Engineer: The target is a DUF4248 domain-containing protein from Bacteroidales.

Target sequence: MKTETTATSVNPKEMPETANSTRIQTYSKSQLATLYLPHIQSASARRTLRSWIAQNTELQAALAQTGYSEKAILLTPAQVGLFFKFLGEP

Starting nanobody sequence, with both chains numbered sequentially: EVKLVESGGGLVQPGGSLRLSCAASGFIDGIIQMGWYRQTPGKQRDLVADIFDTGKTDYGDSVKGRFTISRDNTKNTVYLQMNSLKPEDTAVYYCAAFALGGRIKAYWGQGTQVTVSS

The two are predicted to dock like this:
């Protein structure tokens, strides 16, 4: 029996940047925050992400057109794409 | 590259105060946010305070009302005024800066120890 694993140990994205791009897909808000802030405790990462959203009125307007809710646990791929567009890729 | 240098840590009695400083140098034009995080052994870094280039601030719940973040744009320096210090504030305090580009980049200082003890 052989188990193939491509998972690396928890290695947050850091400098220098790799050529690896993050796929646009469904993420929870917690997952997206950890992609952006991998060394930071999850609740703190979500709080920081919320602050980034609050400071970006263009992102807020775009998310509103998708039916974005602050109460939603999961983000659609379209919403994730908007985060990458307006905040940058993780 | 951005270089962050913290100072101002030390030993203080409960109820006391400290002021941390973080000076940023290098290619700082893209920085949108600076802040302070703290870490105890075996745990991940926890938000203490953030300040944005707009002047907007945010605080971790355990420090609201006791800590104040401020910024001196003429010196590219952020400060953390820590009042009413408690033993649970004991940690290594890291300055962080976040820059926009094609990818978000995080820069971290070396950390400064704050110890609150009798």
């Amino acid at each position: 029996m052989k188990t193939e694993t491509t998972a690396t140990s928890v290695n947050p994205k850091e400098m220098p940047e790799t050529a690896n791009s993050t796929r646009i897909q469904t993420y929870s808000k917690s997952q997206l925050a950890t992609l952006y802030l991998p060394h930071i405790q999850s609740a703190s990462a979500r709080r920081t992400l919320r602050s980034w959203i609050a400071q970006n009125t263009e992102l807020q307007a775009a998310l509103a057109q998708t039916g974005y809710s602050e109460k939603a646990i999961l983000l659609t791929p379209a919403q994730v794409g908007l985060f990458f567009k307006f905040l940058g890729e993780p | 590259e951005v270089k962050l240098v913290e100072s101002g840590g030390g030993l203080v009695q409960p109820g006391g105060s400290l002021r941390l400083s973080c000076a940023a140098s290098g290619f700082i034009d893209g920085i949108i946010q600076m802040g302070w995080y703290r870490q105890t052994p075996g745990k991940q870094r926890d938000l203490v305070a953030d300040i944005f280039d707009t002047g907007k601030t945010d605080y971790g719940d355990s420090v609201k009302g006791r800590f104040t973040i401020s910024r001196d744009n003429t010196k590219n320096t952020v400060y953390l005024q820590m009042n009413s210090l408690k033993p649970e504030d004991t940690a290594v305090y890291y300055c962080a800066a976040f820059a926009l580009g094609g990818r978000i980049k995080a820069y971290w200082g070396q950390g400064t120890q704050v110890t609150v003890s009798s």

Analyst: Every structure and every effect on binding discussed here is computed, not measured.

Engineer: How does the binder fare with Asp58Phe/Phe98Met, in CDR2 and CDR3?

Analyst: It ranks worse, so the starting design remains the current lead. Phe58 rests against the target's Arg47 and Ser51 but cannot make the aspartate's salt bridge and hydrogen bond to them. Met98 keeps contact with target Leu37 and Trp52, while CDR3 loses its backbone bonds to target Glu89. Either swap could be responsible.

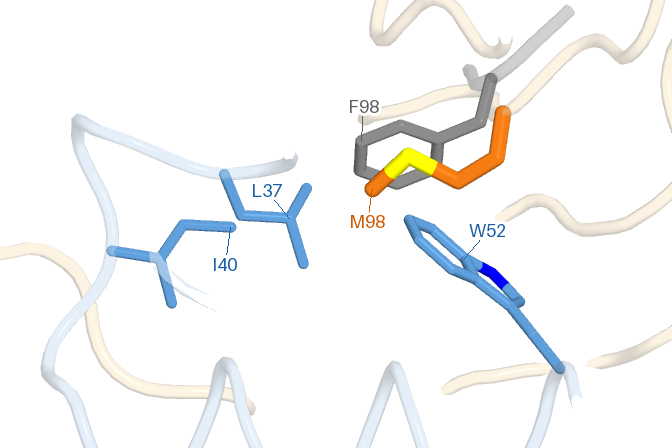
Phe98Met, with the old side chain gray, the new one orange, and target Leu37, Ile40 and Trp52 blue. These views use one predicted model apiece and draw its polar contacts as dashes; some don't hold up in repeat predictions, and the text doesn't count them.

Engineer: What about Thr54Ser in CDR2?

Analyst: Predicted affinity is much higher, and this mutant becomes the current lead. Position 54 gives up its hydrogen bond to target Gln55, but the binder's Gln33 now bonds to target Ser51 and Gln55, and its Phe98 reaches target Thr48. Some other contacts go. Removing threonine's branching methyl may let neighboring residues settle better against the target helix.

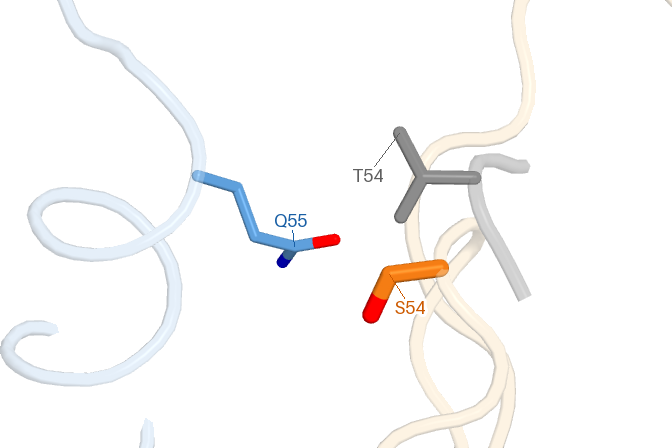
Thr54Ser beside target Gln55.

Engineer: And Asp29Phe/Asp53Pro, in CDR1 and CDR2?

Analyst: The pair is predicted to weaken binding. Position 29 has no stable partner either way, and proline loses Asp53's glancing contact with target Gln55. The binder's Gln33 also loses its bonds to target Ser51 and Gln55. Proline may constrain CDR2 awkwardly, though its effect is not isolated.

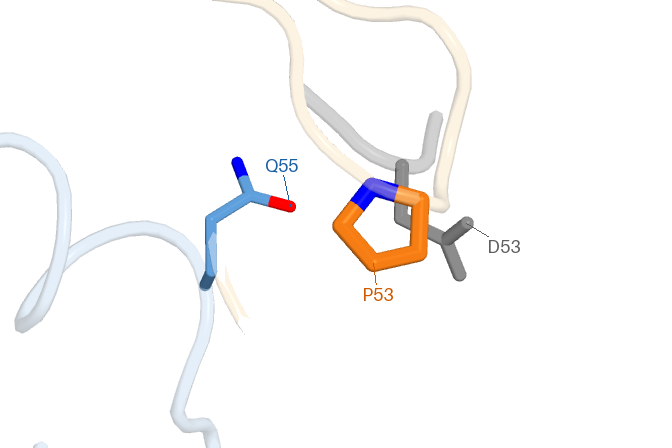
Asp53Pro beside target Gln55.

Engineer: What does Gly30Arg do in CDR1?

Analyst: It is expected to hurt. Neither glycine nor arginine engages the target steadily here, so the contacts do not explain the result.

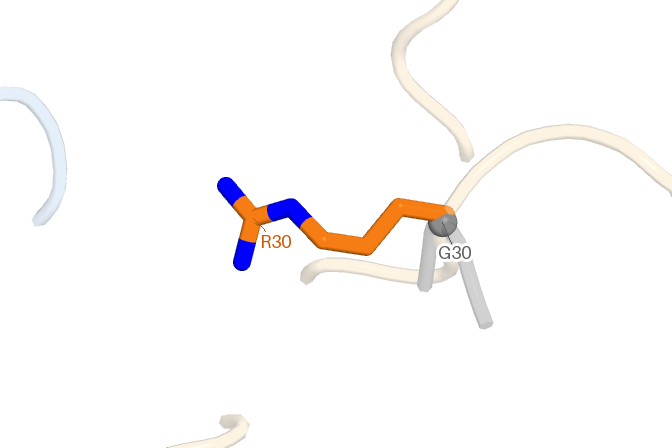
Gly30Arg, with no target residue near enough to draw.

Engineer: How about Gln33Asn/Leu100Gln, in CDR1 and CDR3?

Analyst: Predicted affinity is about the same, and the current lead stays. The shorter Asn33 keeps a hydrogen bond to target Trp52 but loses those to Ser51 and Gln55. Gln100 still lies against target Leu87 and adds bonds to the backbone there and at Phe86. Gains and losses may cancel.

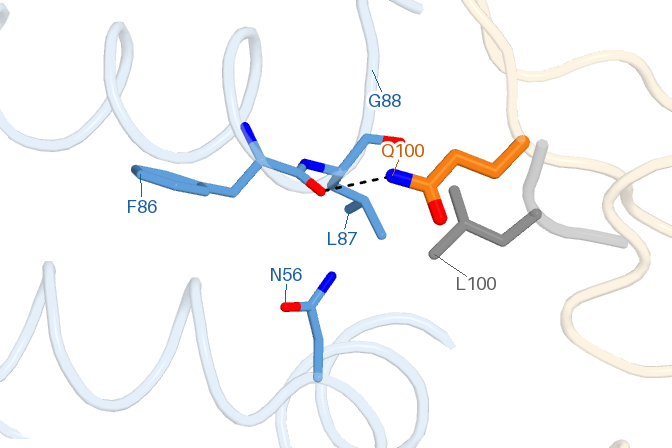
Leu100Gln with target Asn56, Phe86, Leu87 and Gly88.

Engineer: What happens with Phe98Tyr?

Analyst: It is predicted to be tolerated, with no gain, and is not kept. Both rings sit against the target's Leu37, Thr48 and Trp52. The extra hydroxyl apparently fits without adding anything useful.

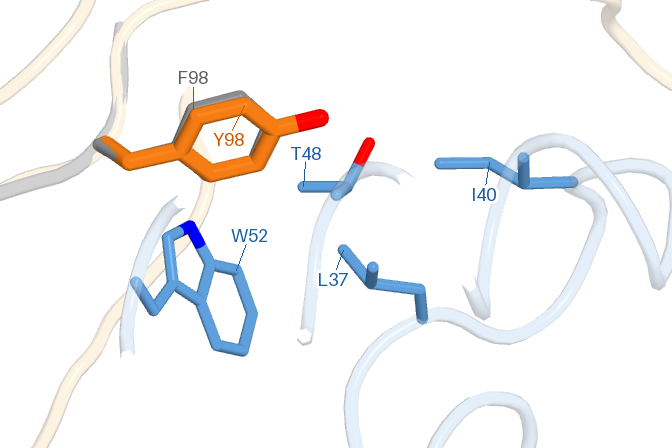
Phe98Tyr among target Leu37, Ile40, Thr48 and Trp52.

Engineer: And Phe98Tyr/Ile104Thr, both in CDR3?

Analyst: That mutant ranks far worse. Tyr98 alone is neutral, which points to Thr104, at least in this pairing. Threonine still touches target Tyr36 and Trp52 and bonds to the target backbone, but it offers those rings less nonpolar surface than isoleucine. The binder also loses packing from position 98 onto target Thr48 and from Leu100 onto target Leu87.

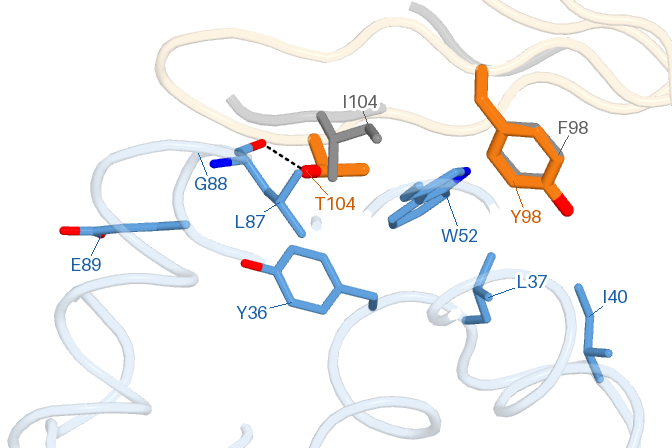
Phe98Tyr/Ile104Thr, with the old binder laid onto the new pose, near target Tyr36, Leu37, Trp52 and Leu87.

Engineer: Where does Gln33Ser/Arg103Lys, in CDR1 and CDR3, come out?

Analyst: It ranks about level with the current lead, which stays. Ser33 loses the glutamine's hydrogen bonds to the target, but the binder's Ile32 moves against target Trp52 and its Ser54 bonds to target Gln55, perhaps compensating. Lys103 stays against target Gly88 without the arginine's bond to the backbone of target Glu89.

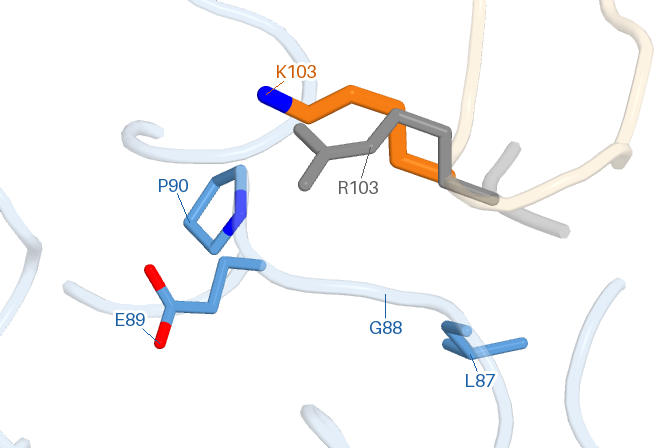
Arg103Lys beside target Leu87, Gly88, Glu89 and Pro90.

Engineer: What about Ile104Leu alone?

Analyst: Predicted affinity is far lower. Leucine retains the contacts with target Tyr36 and Trp52 and the backbone bond to Leu87, so no lost contact accounts for it. Taken with the threonine result, this suggests the site needs both isoleucine's shape and its hydrophobicity.

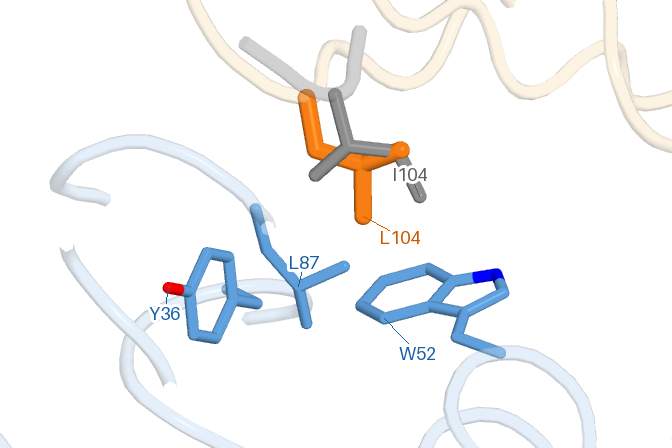
Ile104Leu among target Tyr36, Trp52 and Leu87.

Engineer: How does Gly30Arg/Lys56Gly do, in CDR1 and CDR2?

Analyst: It is predicted to strengthen binding, and both swaps enter the current lead. Neither position has a lasting target partner before or after. Since Gly30Arg alone ranks worse, Gly56 probably supplies the gain, at least alongside Arg30. Removing the lysine may ease repulsion from a positively charged target patch, or glycine may let CDR2 relax. The binder's Lys64 also no longer sits close to the like charge of target Arg47.

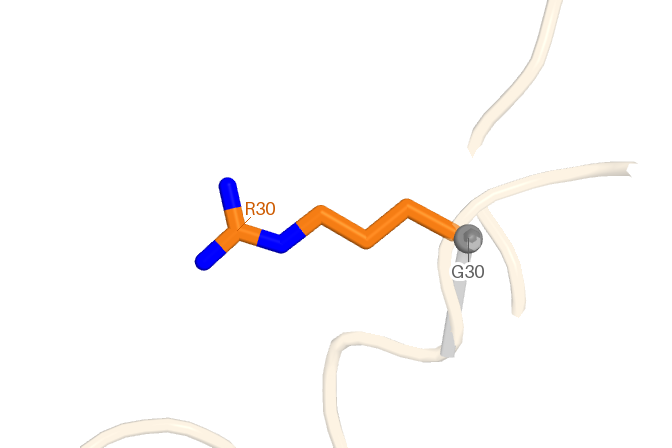
Gly30Arg, with no target residue within drawing range.

Engineer: And Ile32Phe/Leu100Phe, in CDR1 and CDR3?

Analyst: Predicted affinity hardly moves, so neither swap is kept. Phe32 lies on target Trp52 and Phe100 on target Leu87, as the aliphatic residues do. The binder's Ile104 trades contact with target Tyr36 for Leu87. The larger rings find no new partners, which may be why they add nothing.

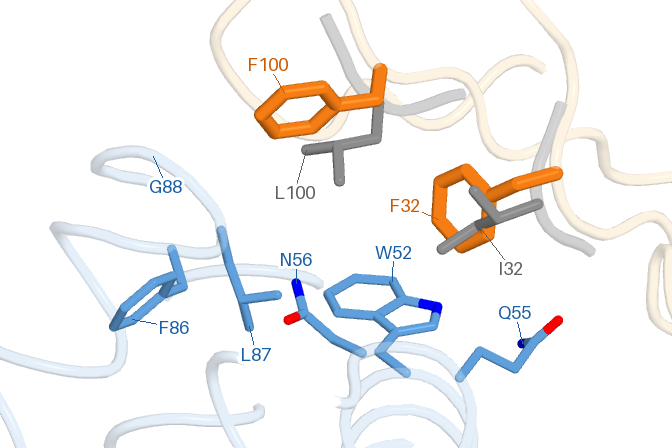
Ile32Phe/Leu100Phe near target Trp52, Gln55, Phe86 and Leu87.

Engineer: What is the effect of Asp50Gly/Phe98Asn, in CDR2 and CDR3?

Analyst: The pair is predicted to be very damaging. Gly50 loses the aspartate's light touch on target Thr48 and Ser51. Asn98 still meets target Trp52 but no longer reaches Thr48, and the binder's Gln33 loses its bond to target Gln55. A small polar amide is probably a poor substitute for a ring in this largely nonpolar spot, though either swap may contribute.

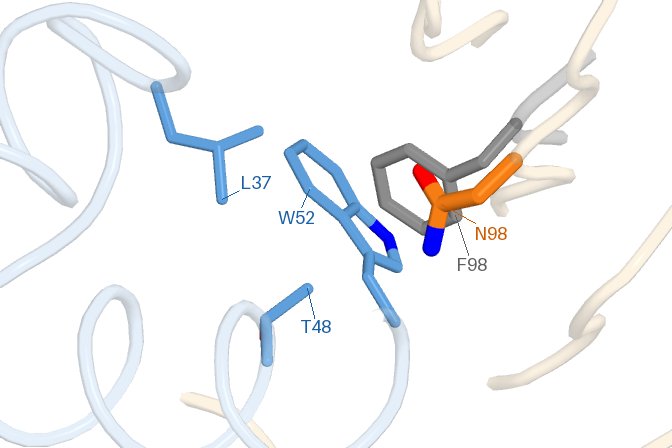
Phe98Asn with target Leu37, Thr48 and Trp52.

Engineer: What about Phe52Met/Gly101Asp, also in CDR2 and CDR3?

Analyst: This mutant ranks better and becomes the current lead. Met52 covers target Ser51 and Gln55 as the phenylalanine does, and position 101 makes no regular contact either way. Elsewhere, the binder's Asp58 gains a salt bridge to target Arg50, while its Gln33 loses the bond to target Ser51. Flexible methionine may fit the helix more easily, or the added negative charge may suit the target, but the two swaps are not separated.

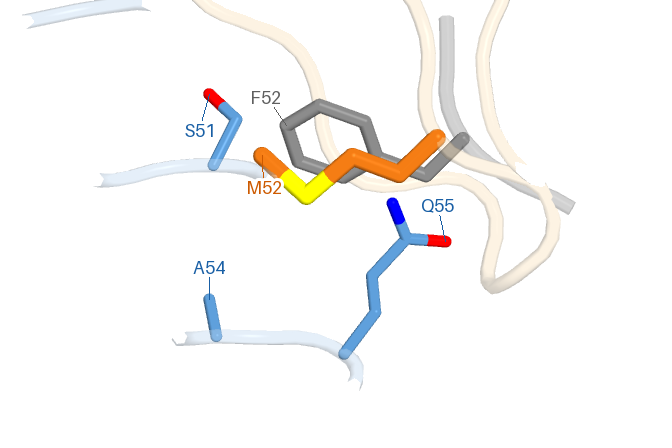
Phe52Met beside target Ser51, Ala54 and Gln55.

Engineer: How about Gln33Lys/Phe98Tyr, in CDR1 and CDR3?

Analyst: It is expected to hurt a great deal. Tyr98 keeps the phenylalanine's contacts and is tolerated alone in an earlier lead, so suspicion falls on Lys33. It exchanges the bond to target Gln55 for a bond and packing at target Ser51. Holding a positive charge in the interface without an acidic target partner may be costly.

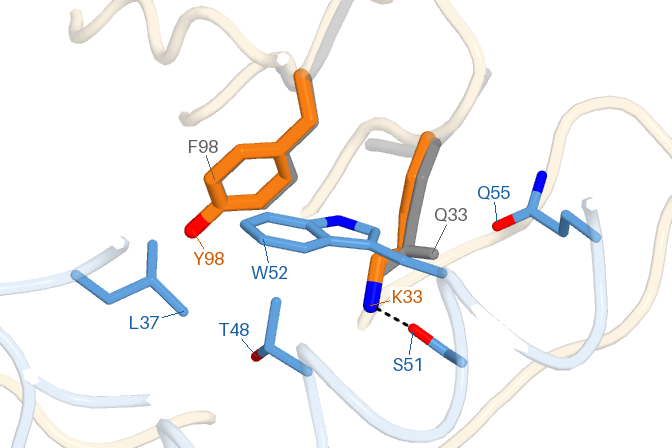
Gln33Lys/Phe98Tyr among target Leu37, Thr48, Ser51, Trp52 and Gln55.

Engineer: And Asp53Ser/Ser54Leu, both in CDR2?

Analyst: They are predicted to be tolerated without benefit, leaving the current lead in place. Position 53 bonds to target Gln55 through the backbone, which serine does too. Leu54 turns a faint contact with Gln55 into packing and a backbone bond. As a bulky residue fits in this pairing, threonine's drawback at 54 may be its branching next to the backbone more than its size.

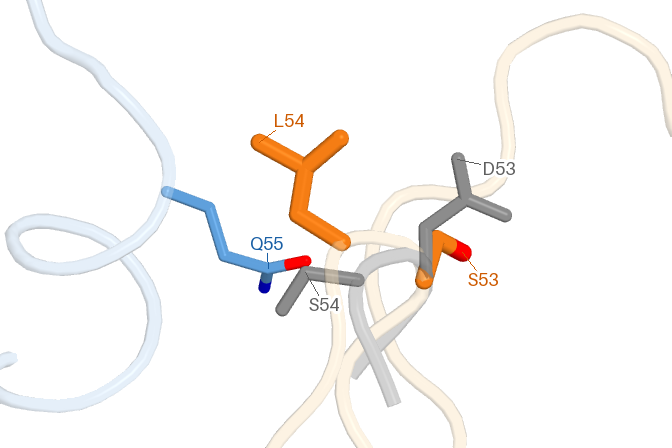
Asp53Ser/Ser54Leu beside target Gln55.

Engineer: What does Gln33Asn do by itself?

Analyst: Predicted affinity is essentially unchanged, and glutamine stays. Asn33 bonds to target Trp52 in place of Gln55, while the binder's Ser54 picks up bonds to Gln55. This polar network seems able to rearrange around different uncharged side chains.

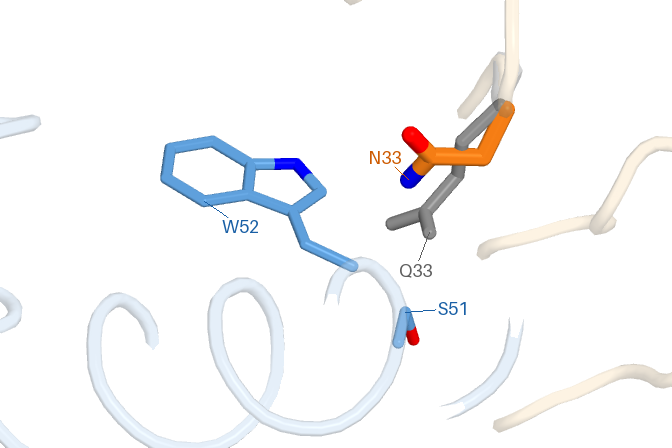
Gln33Asn, with the old binder laid onto the new pose, near target Ser51 and Trp52.

Engineer: And Phe98Val in CDR3?

Analyst: It is predicted to weaken binding. Valine retains contact with target Trp52 but loses Leu37 and Thr48, and the binder's Ile32 and Asp53 lose their backbone bonds to target Gln55. Hydrophobicity alone seems insufficient without the reach of a ring.

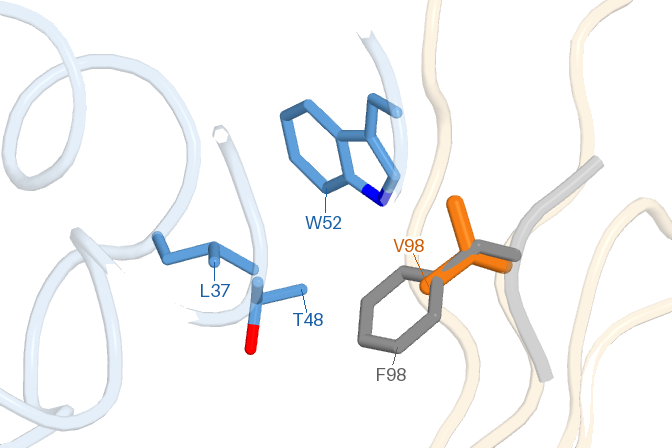
Phe98Val with target Leu37, Thr48 and Trp52.

Engineer: What happens with Phe98Trp/Leu100Trp, both in CDR3?

Analyst: That mutant ranks worse. Both tryptophans keep the old partners, with Trp98 adding target Ile40 and Trp100 adding target Phe86, so the contacts do not explain the drop. One or both rings may be too bulky to sit comfortably.

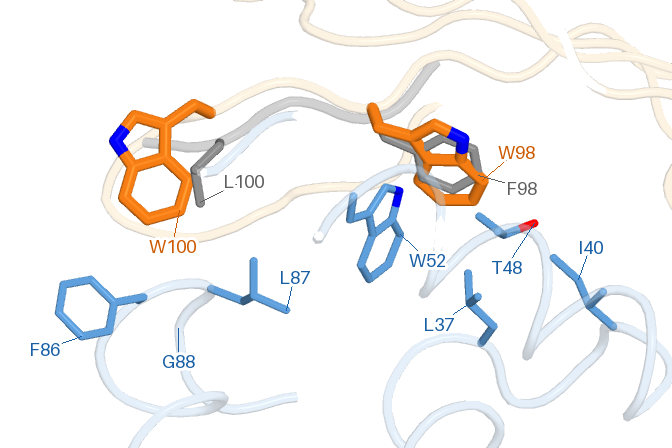
Phe98Trp/Leu100Trp among target Leu37, Ile40, Thr48, Trp52, Phe86 and Leu87.

Engineer: Which design ranks best overall?

Analyst: The one carrying Gly30Arg/Phe52Met/Thr54Ser/Lys56Gly/Gly101Asp. It ranks far better than the start, and its interface is predicted with confidence.

Final sequence: EVKLVESGGGLVQPGGSLRLSCAASGFIDRIIQMGWYRQTPGKQRDLVADIMDSGGTDYGDSVKGRFTISRDNTKNTVYLQMNSLKPEDTAVYYCAAFALDGRIKAYWGQGTQVTVSS

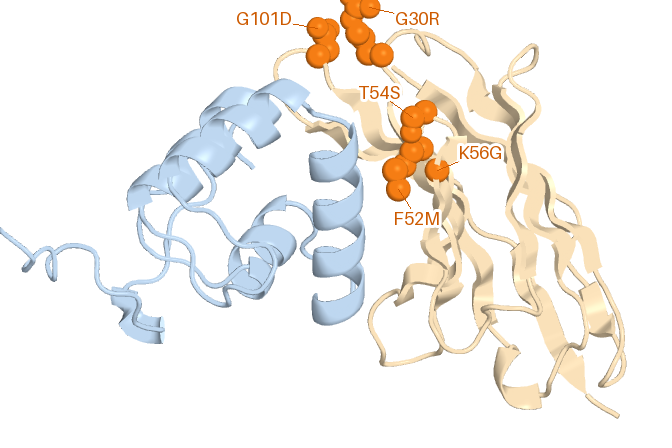
The whole final complex, with the target pale blue, the binder pale orange, and side chains that differ from the start as orange spheres.

Engineer: What does this target want from a binder?

Analyst: The predictions favor closely fitted hydrophobic residues around target Trp52. At binder position 104 that means isoleucine, and at 98 a phenylalanine or tyrosine ring that also reaches target Leu37 and Thr48. The binder's Ile32 and Leu100 flank these and appear more forgiving.

Along the target helix, they favor an uncharged polar residue at binder position 33 and serine over threonine at 54. The best design sets its Asp58 against target Arg47 and Arg50, and its Asp61 against Arg47. Its Met52 and Asp101 are favored as a pair, as are Arg30 and Gly56. Framework residues Tyr37, Gln44, Arg45 and Trp108 surround target Ile40, though no mutant tests them.

The predictions argue against leucine or threonine at binder position 104, valine at 98, and Arg30 alone. With less certainty, because the swaps come in pairs, they also discourage lysine at 33, proline at 53, removing Asp50 or Asp58, and methionine, asparagine or tryptophan at 98.